Antibody substitutions against a plasmid stabilization system protein

The binder, an antibody Fv, covers a mostly helical surface of a plasmid stabilization system protein from Planctomycetota. This surface mixes charged and nonpolar side chains and includes a short stretch of strand. Every structure and binding outcome here is computed, and none is measured.

Target: MLQPIFTGPARRDLGAIWKHIAADSAEAADRFVDEVDRRIHLLCAQPTQGERDHRVGGCRRVLIGRYLLFYEQAGRELRILRLYHSARRIEKMRLRPDDSP

Starting binder: VH: QVQLVQSGAEVVKPGASVKVSCKASGYTTFNVYIHWVRQAPGQGLEWIGSIAAFNGETNYAQKFQGRATLTVDTSISTAYMELSRLRSDDTAVYYCTRNRNGFHYGLYVWGKGTTVTVSS VL: DIVMTQTPLSLSVTPGQPASISCKSSQSLLNDTGMDDLSWYLQKPGQSPQSLIYKGSYRYSGVPDRFSGSGSGTDFTLKISRVEAEDVGVYYCGQSIRNLTTFGSGTKVEIK

A model of the two together, with the target as the first chain:
């Protein structure tokens, strides 16, 4: 099983999504995150499940509810890069955090 | 819906060790941390440490570093807390508890507690 | 370690009256998503703790709406708008980042 790692941008994306859903229902927001965690567990066992996106640097993506989760494998890690609403234009996204610490 | 079922009460002698189990009755899934919290008679809550259920990474309160050992057996969804070199002031109720998911790290589900009595 | 300071240590409340409990942390609990990692727990006599409030102000399912959490950063408040007999117990605030948890000393709430 790969070890999952949330990038800083991915954590912030999930936080914004949580707040958005929680405006109507905190329980629904928590159920969405439960599903995100479940899907990441499956990806750590089978990292090739997601569709490759050659236009966005060779990462993979999966749909979770109304959101696309972008990820990549780096050695023994599964790196969660971003979560975006599925209707959002992908070409304008920054998928990777600024790796300059 | 998730329940944490703890092992039964223990009476142990000073200097011995005790090992308490905590079984999840539902899934133990990714981004779940099992925490151990104790409460001496008439006292408040004291955090001992936590273990990541999916990979076994641990953190300990400084007071318990070197005495507490947290482990997890994911095949049976069971976490363990072992406390060594017991003293009379280790007499307490020991709780396991867990967070909900990867965005909710507050303690969400609590076990019923395991009473550990260190006879002096 | 983050130190959590609760006041008062004890409250005696006439039934139906409000109660207010303060919790102060030695460091800001505001995370990088703009939310506070602050929770409130109730331990009723003879029971294990139960979780009331998370992220500073969100009630868990099944928690009555007479409980409310407020505050941000280092200063937090739990309010009970009308105290009932089943609200008796010890209230704890706690902070939980993924790797570390600390609790306040507790506030005992009694009915007089």

Binder residues are labelled heavy or light and numbered sequentially along each chain, not by an antibody scheme. Unlabelled residues belong to the target. Each mutant is made from and compared with the baseline, the best design so far.

1. Problem: If we introduce heavy F30A with light D32N, G34N and Y58Q, should we expect improvement? Solution: No, expect a steep decline. In CDR-H1, heavy F30 rests against P4, D37, I40 and H41, whereas alanine only grazes D37. Light N32 loses the CDR-L1 salt bridge to R11, and light Q58 loses the CDR-L2 contacts with W18 and A26. Removing both rings and a charge probably weakens several footholds at once.

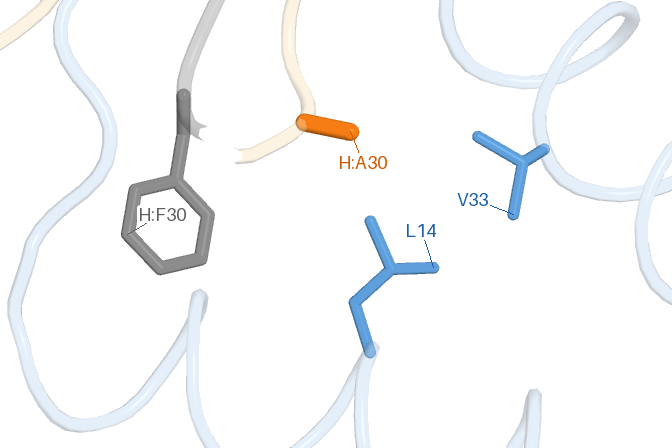
Heavy F30A with target L14 and V33, the old binder laid onto the new pose; old side chains are gray, new ones orange and target residues blue. Only one of the repeated predictions is pictured each time, with dashes for its possible hydrogen bonds; the text counts only contacts that most of the models share.

2. Problem: Does the mutant with heavy R100T, N101D and F103L plus light Y54L show enhanced predicted affinity? Solution: No, it is greatly diminished, and the complex cannot be modelled reliably. In the baseline's CDR-H3, heavy R100 pairs with E27 and D34, heavy N101 hydrogen-bonds to D34 and the D30 backbone, and heavy F103 meets G15, W18 and V33. Framework residue light Y54 hydrogen-bonds to D30. Removing a positive charge and adding a negative one plausibly suits this acidic patch poorly.

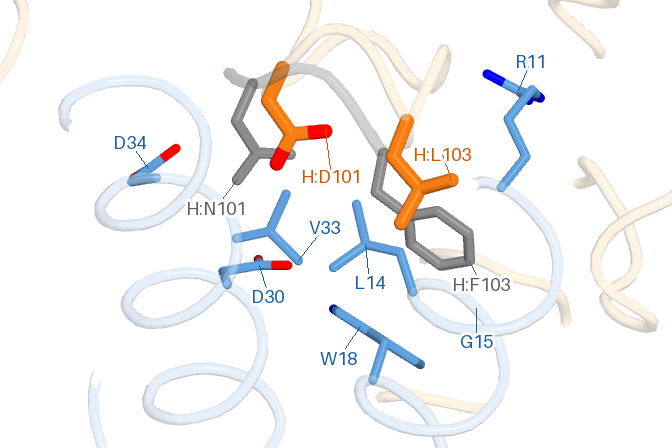
Heavy N101D and F103L near target W18, D30, V33 and D34.

3. Problem: Would heavy F30Y be a predicted gain or loss for binding? Solution: Neither one. Tyrosine keeps P4, D37 and I40 and trades H41 for F6, while heavy N31 loses its hydrogen bond to D37. The similar ring seems to do a similar job.

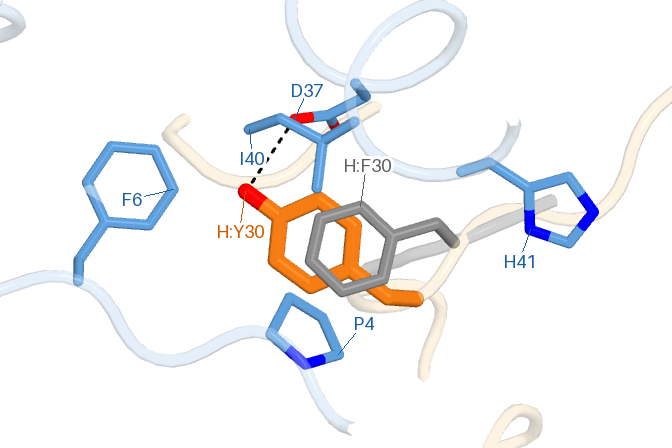
Heavy F30Y among target P4, F6, D37, I40 and H41.

4. Problem: Are heavy E57S and F103S with light D32Y and Y54F predicted to make the binder stick better? Solution: No, modelled binding is much worse, with no dependable placement. Heavy E57 in CDR-H2 has no stable contact to lose. The other substitutions remove a ring beside W18, the charge facing R11 and the hydroxyl available to D30, any of which could matter.

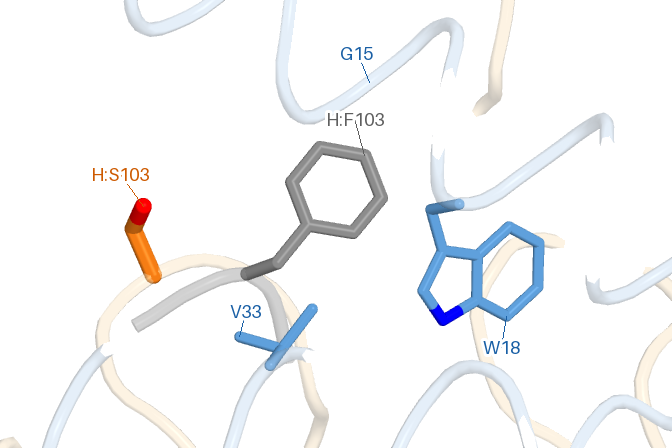
Heavy F103S with target G15, W18 and V33, the mutant laid onto the earlier design's pose.

5. Problem: With heavy N31K, R100Y and N101R plus light Y54I, should we expect improvement? Solution: No, expect a severe decline, and the docking is uncertain. The original side chains bond to D37, E27, D34 and D30. Net positive charge rises here, so matching the acidic patch appears to take more than charge alone.

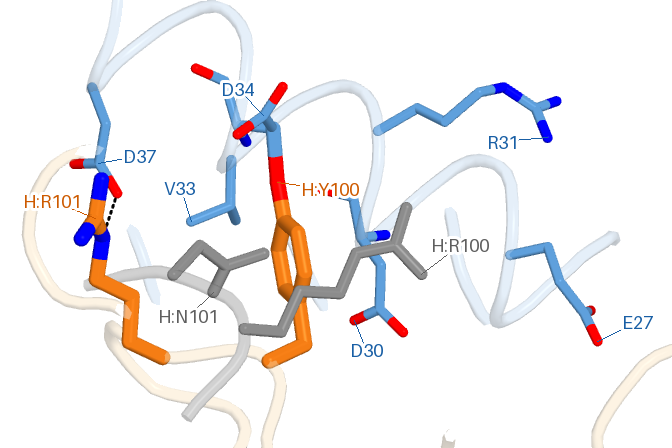
Heavy R100Y and N101R near target E27, D30, D34 and D37.

6. Problem: Does heavy R100S enhance predicted affinity? Solution: No, it is sharply diminished. Arginine forms salt bridges with E27 and D34 and lies against D30, while serine holds no lasting contact. Heavy N101 also slips off V33. This lone substitution isolates the arginine's importance, probably because its length and charge let it span the acidic residues.

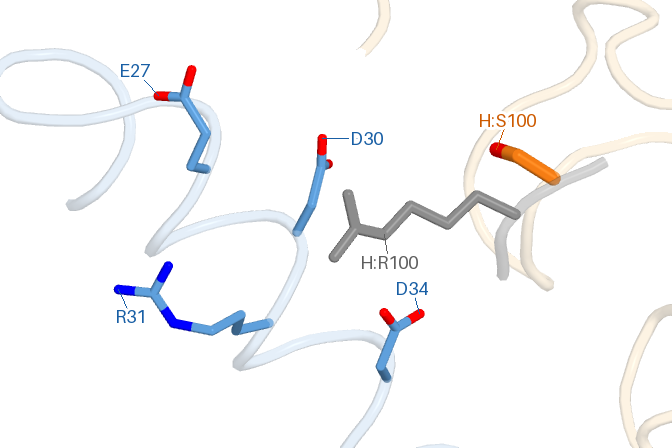
Heavy R100S facing target E27, D30, R31 and D34.

7. Problem: Would heavy N101T with light D32E, G34E and Y54L be a predicted gain or loss? Solution: A large loss. Heavy T101 keeps V33 but loses the hydrogen bonds to D30 and D34. Light L54 keeps W18 but cannot bond to D30, and heavy R100 lets go of E27. Light E32 still pairs with R11 and light E34 gains a backbone hydrogen bond to K19, apparently too little to compensate.

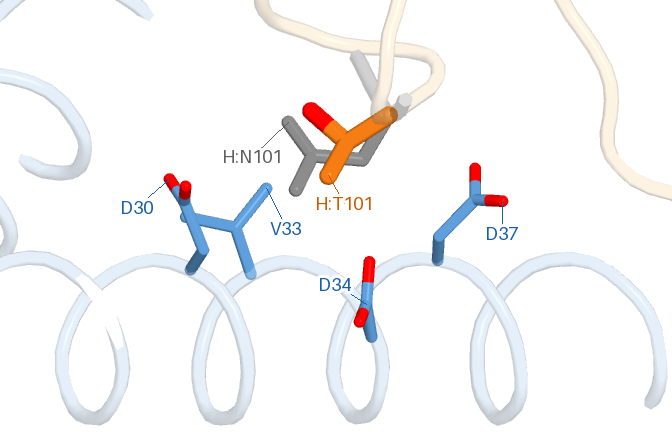
Heavy N101T beside target D30, V33, D34 and D37.

8. Problem: Is heavy G102L, in CDR-H3, predicted to make the binder stick better? Solution: No, modelled binding stays roughly where it was. Leucine touches F6 and D37, but glycine's backbone hydrogen bond to D37 disappears, and heavy F30 leaves P4 and D37. The gains and losses may cancel.

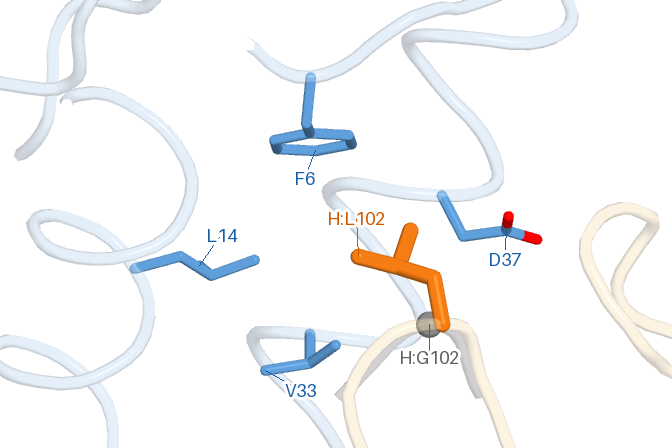
Heavy G102L near target F6, L14, V33 and D37.

9. Problem: If we introduce heavy F30N and N31H with light D32Q and Y58F, should we expect improvement? Solution: No, expect a decline. Heavy N30 and H31 form hydrogen bonds around D37 and H41, but the ring against I40 is gone. Neutral light Q32 only brushes R11, and light F58 keeps W18 without A26. The new polar contacts seem not to repay these losses.

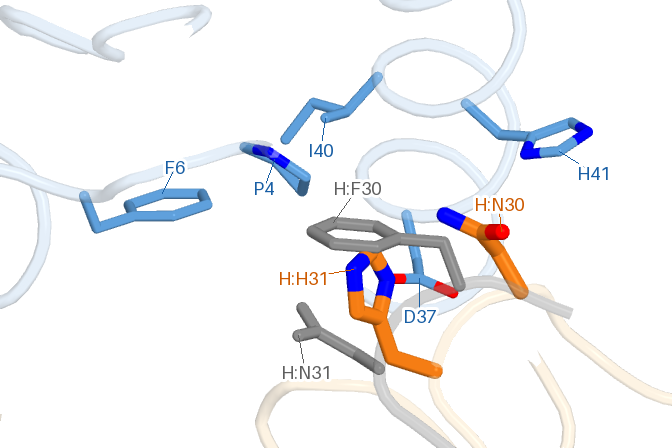
Heavy F30N and N31H near target P4, D37, I40 and H41.

10. Problem: Does light T33Y, in CDR-L1, enhance predicted affinity? Solution: No, it is comparable. Threonine touches G15 and makes a backbone hydrogen bond to K19, whereas tyrosine lies against R11. This looks like an even exchange.

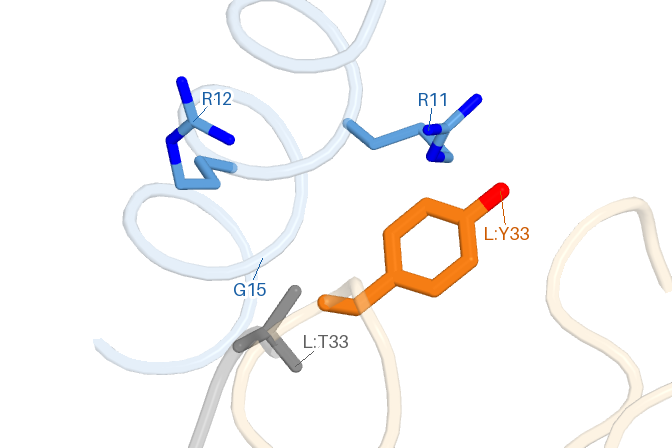
Light T33Y near target R11, R12 and G15.

11. Problem: Would heavy E57N, R100N and H104N with light M35T be a predicted gain or loss? Solution: A loss. Heavy N100 forms no salt bridges, and heavy N101 loses its bond to D34. In CDR-L1, light M35 covers W18 and K19, but the shorter threonine scarcely reaches K19. Contacts at heavy 57 and 104 remain negligible, so the lost arginine and methionine are the likelier causes.

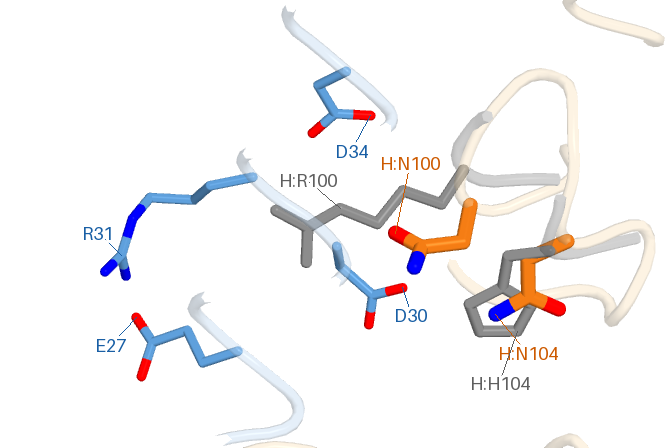
Heavy R100N and H104N near target E27, D30, R31 and D34.

12. Problem: Are heavy N101R and F103N with light M35Q and Y58I predicted to make the binder stick better? Solution: No, modelled binding is far worse, and no trustworthy arrangement emerges. Heavy F103, light M35 and light Y58 all border W18 in the baseline. Polar replacements probably cover its ring poorly, and arginine may not fit where heavy N101 bonds.

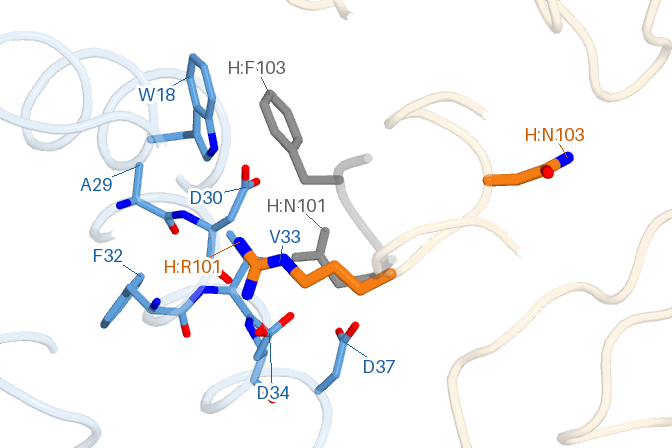
Heavy N101R and F103N with target W18, D30, V33 and D34, the mutant laid onto the earlier design's pose.

13. Problem: With heavy F30Y and R100S plus light D32G and K55R, should we expect improvement? Solution: No, expect a large decline, with the binder's position unresolved. Heavy F30Y is neutral alone, while heavy R100S is very damaging alone and could suffice as an explanation. Light G32 also lacks the charge for R11. The effect of replacing light K55, a CDR-L2 neighbour of W18, cannot be separated out.

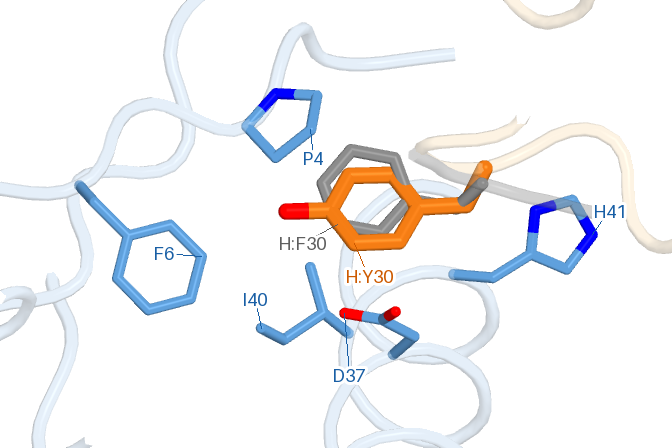
Heavy F30Y near target P4, F6, D37, I40 and H41.

14. Problem: Does the mutant with heavy F30Y and F103M plus light T33Y and M35L show enhanced predicted affinity? Solution: Yes, enhanced, and it becomes the baseline. Heavy Y30 keeps the phenylalanine's partners and adds a backbone hydrogen bond to H41. Flexible heavy M103 retains W18 and V33 and trades G15 for L14, which light Y33 also reaches alongside R11. Light L35 preserves the contacts with W18 and K19. Covering nonpolar L14 may help, but each tyrosine is neutral alone and no single substitution can take the credit.

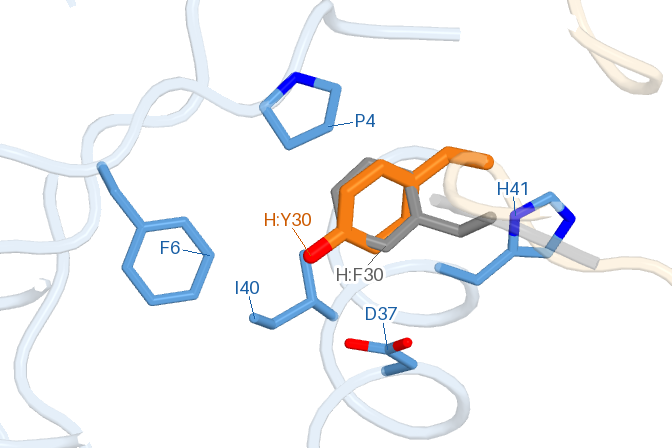
Heavy F30Y with target P4, F6, D37, I40 and H41.

15. Problem: Would heavy Y30I, F54T and M103F with light Y58R be a predicted gain or loss? Solution: A major loss. Heavy I30 gives up H41, and heavy T54 in CDR-H2 abandons M1 and H41. Heavy F103 returns to G15, and both it and light Y33 leave L14. Light R58 still meets W18 and A26. Uncovering H41 and L14 is a plausible cause.

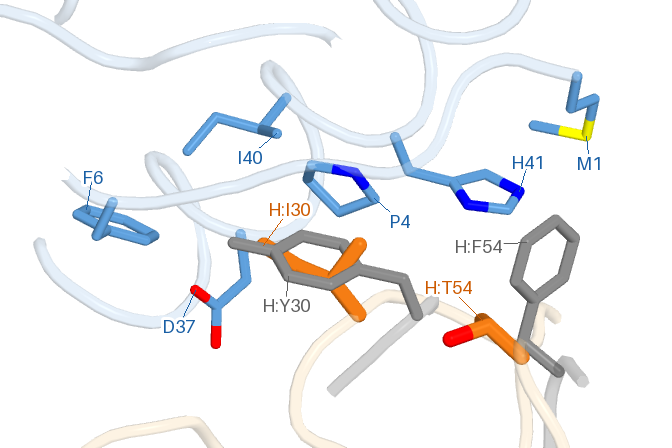
Heavy Y30I and F54T near target M1, P4, I40 and H41.

16. Problem: Are heavy Y30G and R100I with light G34S and Y58E predicted to make the binder stick better? Solution: No, modelled binding is much worse, and the complex is poorly defined. Glycine removes the ring beside H41, and isoleucine cannot form salt bridges. Glutamate replaces a ring beside W18, while serine alters a position whose backbone bonds to K19. The lost arginine is again a strong suspect.

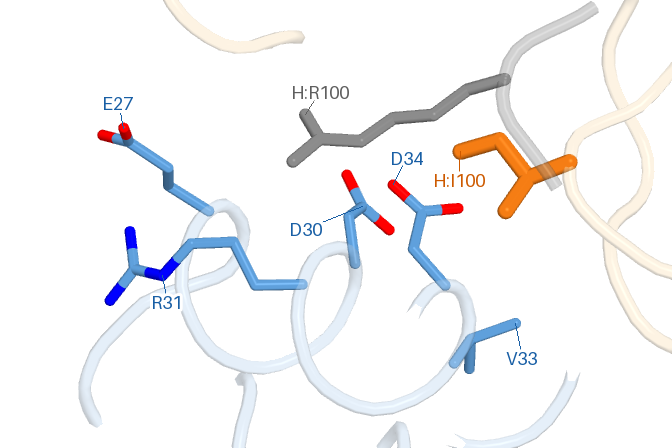
Heavy R100I facing target E27, D30, V33 and D34.

17. Problem: If we introduce heavy G102L into the present baseline, should we expect improvement? Solution: Yes, improvement is expected, and the substitution is carried forward. Leucine now contacts F6, V33, V36 and D37 while keeping the backbone hydrogen bond to D37. Heavy Y30 leaves P4 and I40 for R38 and a backbone bond to D37. Heavy T29 gains D34, though heavy N31 loses a bond to D37. Since the same substitution is neutral in mutant 8, the changed surroundings probably let leucine settle into this nonpolar patch.

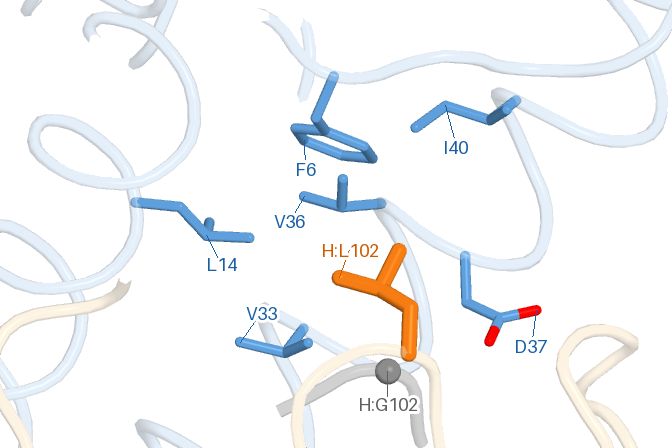
Heavy G102L among target F6, L14, V33, V36, D37 and I40.

18. Problem: Does the mutant with heavy T29Y, N31V and N101L plus light Y54D show enhanced predicted affinity? Solution: No, it is strongly diminished. Heavy Y29 loses D34 and D37, heavy V31 trades a backbone bond to D37 for contact with H41, and heavy L101 cannot bond to D34. Light D54 leaves W18 and D30, perhaps repelled by the latter, and heavy R100 loses E27. Nonpolar contacts gained elsewhere apparently cannot replace this polar network.

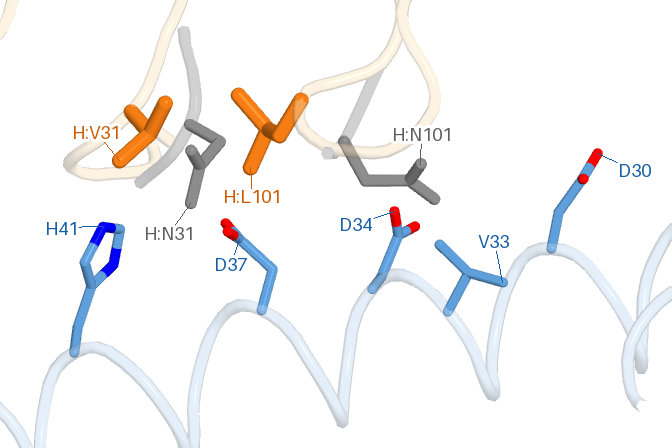
Heavy N101L and N31V near target D30, D34, D37 and H41.

The best design is mutant 17, carrying heavy F30Y, G102L and F103M with light T33Y and M35L. It is predicted to bind far better than the starting antibody, through a confidently modelled interface.

Final binder: VH: QVQLVQSGAEVVKPGASVKVSCKASGYTTYNVYIHWVRQAPGQGLEWIGSIAAFNGETNYAQKFQGRATLTVDTSISTAYMELSRLRSDDTAVYYCTRNRNLMHYGLYVWGKGTTVTVSS VL: DIVMTQTPLSLSVTPGQPASISCKSSQSLLNDYGLDDLSWYLQKPGQSPQSLIYKGSYRYSGVPDRFSGSGSGTDFTLKISRVEAEDVGVYYCGQSIRNLTTFGSGTKVEIK

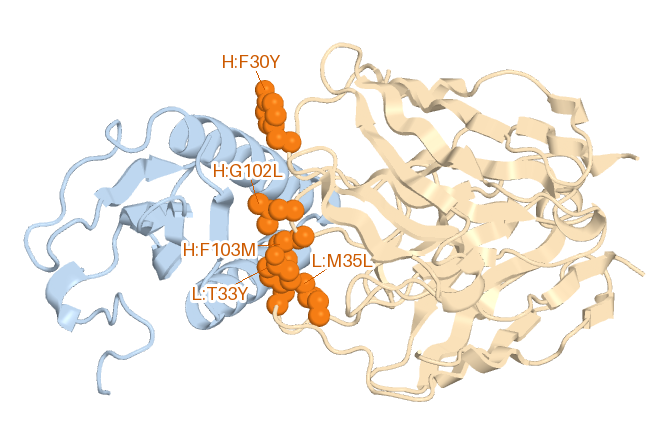
The final complex, with the target pale blue, the binder pale orange and side chains that differ from the start as orange spheres.

Against this target, the predictions favor polar partners for the acidic helix. The clearest need is arginine at heavy 100, bridging E27, D30 and D34. They also favor keeping heavy N101 for D34, light Y54 for D30, backbone bonds to D37 and an acidic light 32 for R11, although those preferences come from combined substitutions.

Beside this network, the predictions favor nonpolar cover: leucine at heavy 102 against F6, V33 and V36, together with methionine at heavy 103 and tyrosine at light 33 over L14. An aromatic heavy 30 suits the area around H41, while light L35 and Y58 flank W18. Avoid removing the arginine, adding acids near D30 and D34, or swapping the side chains around W18 for small polar ones.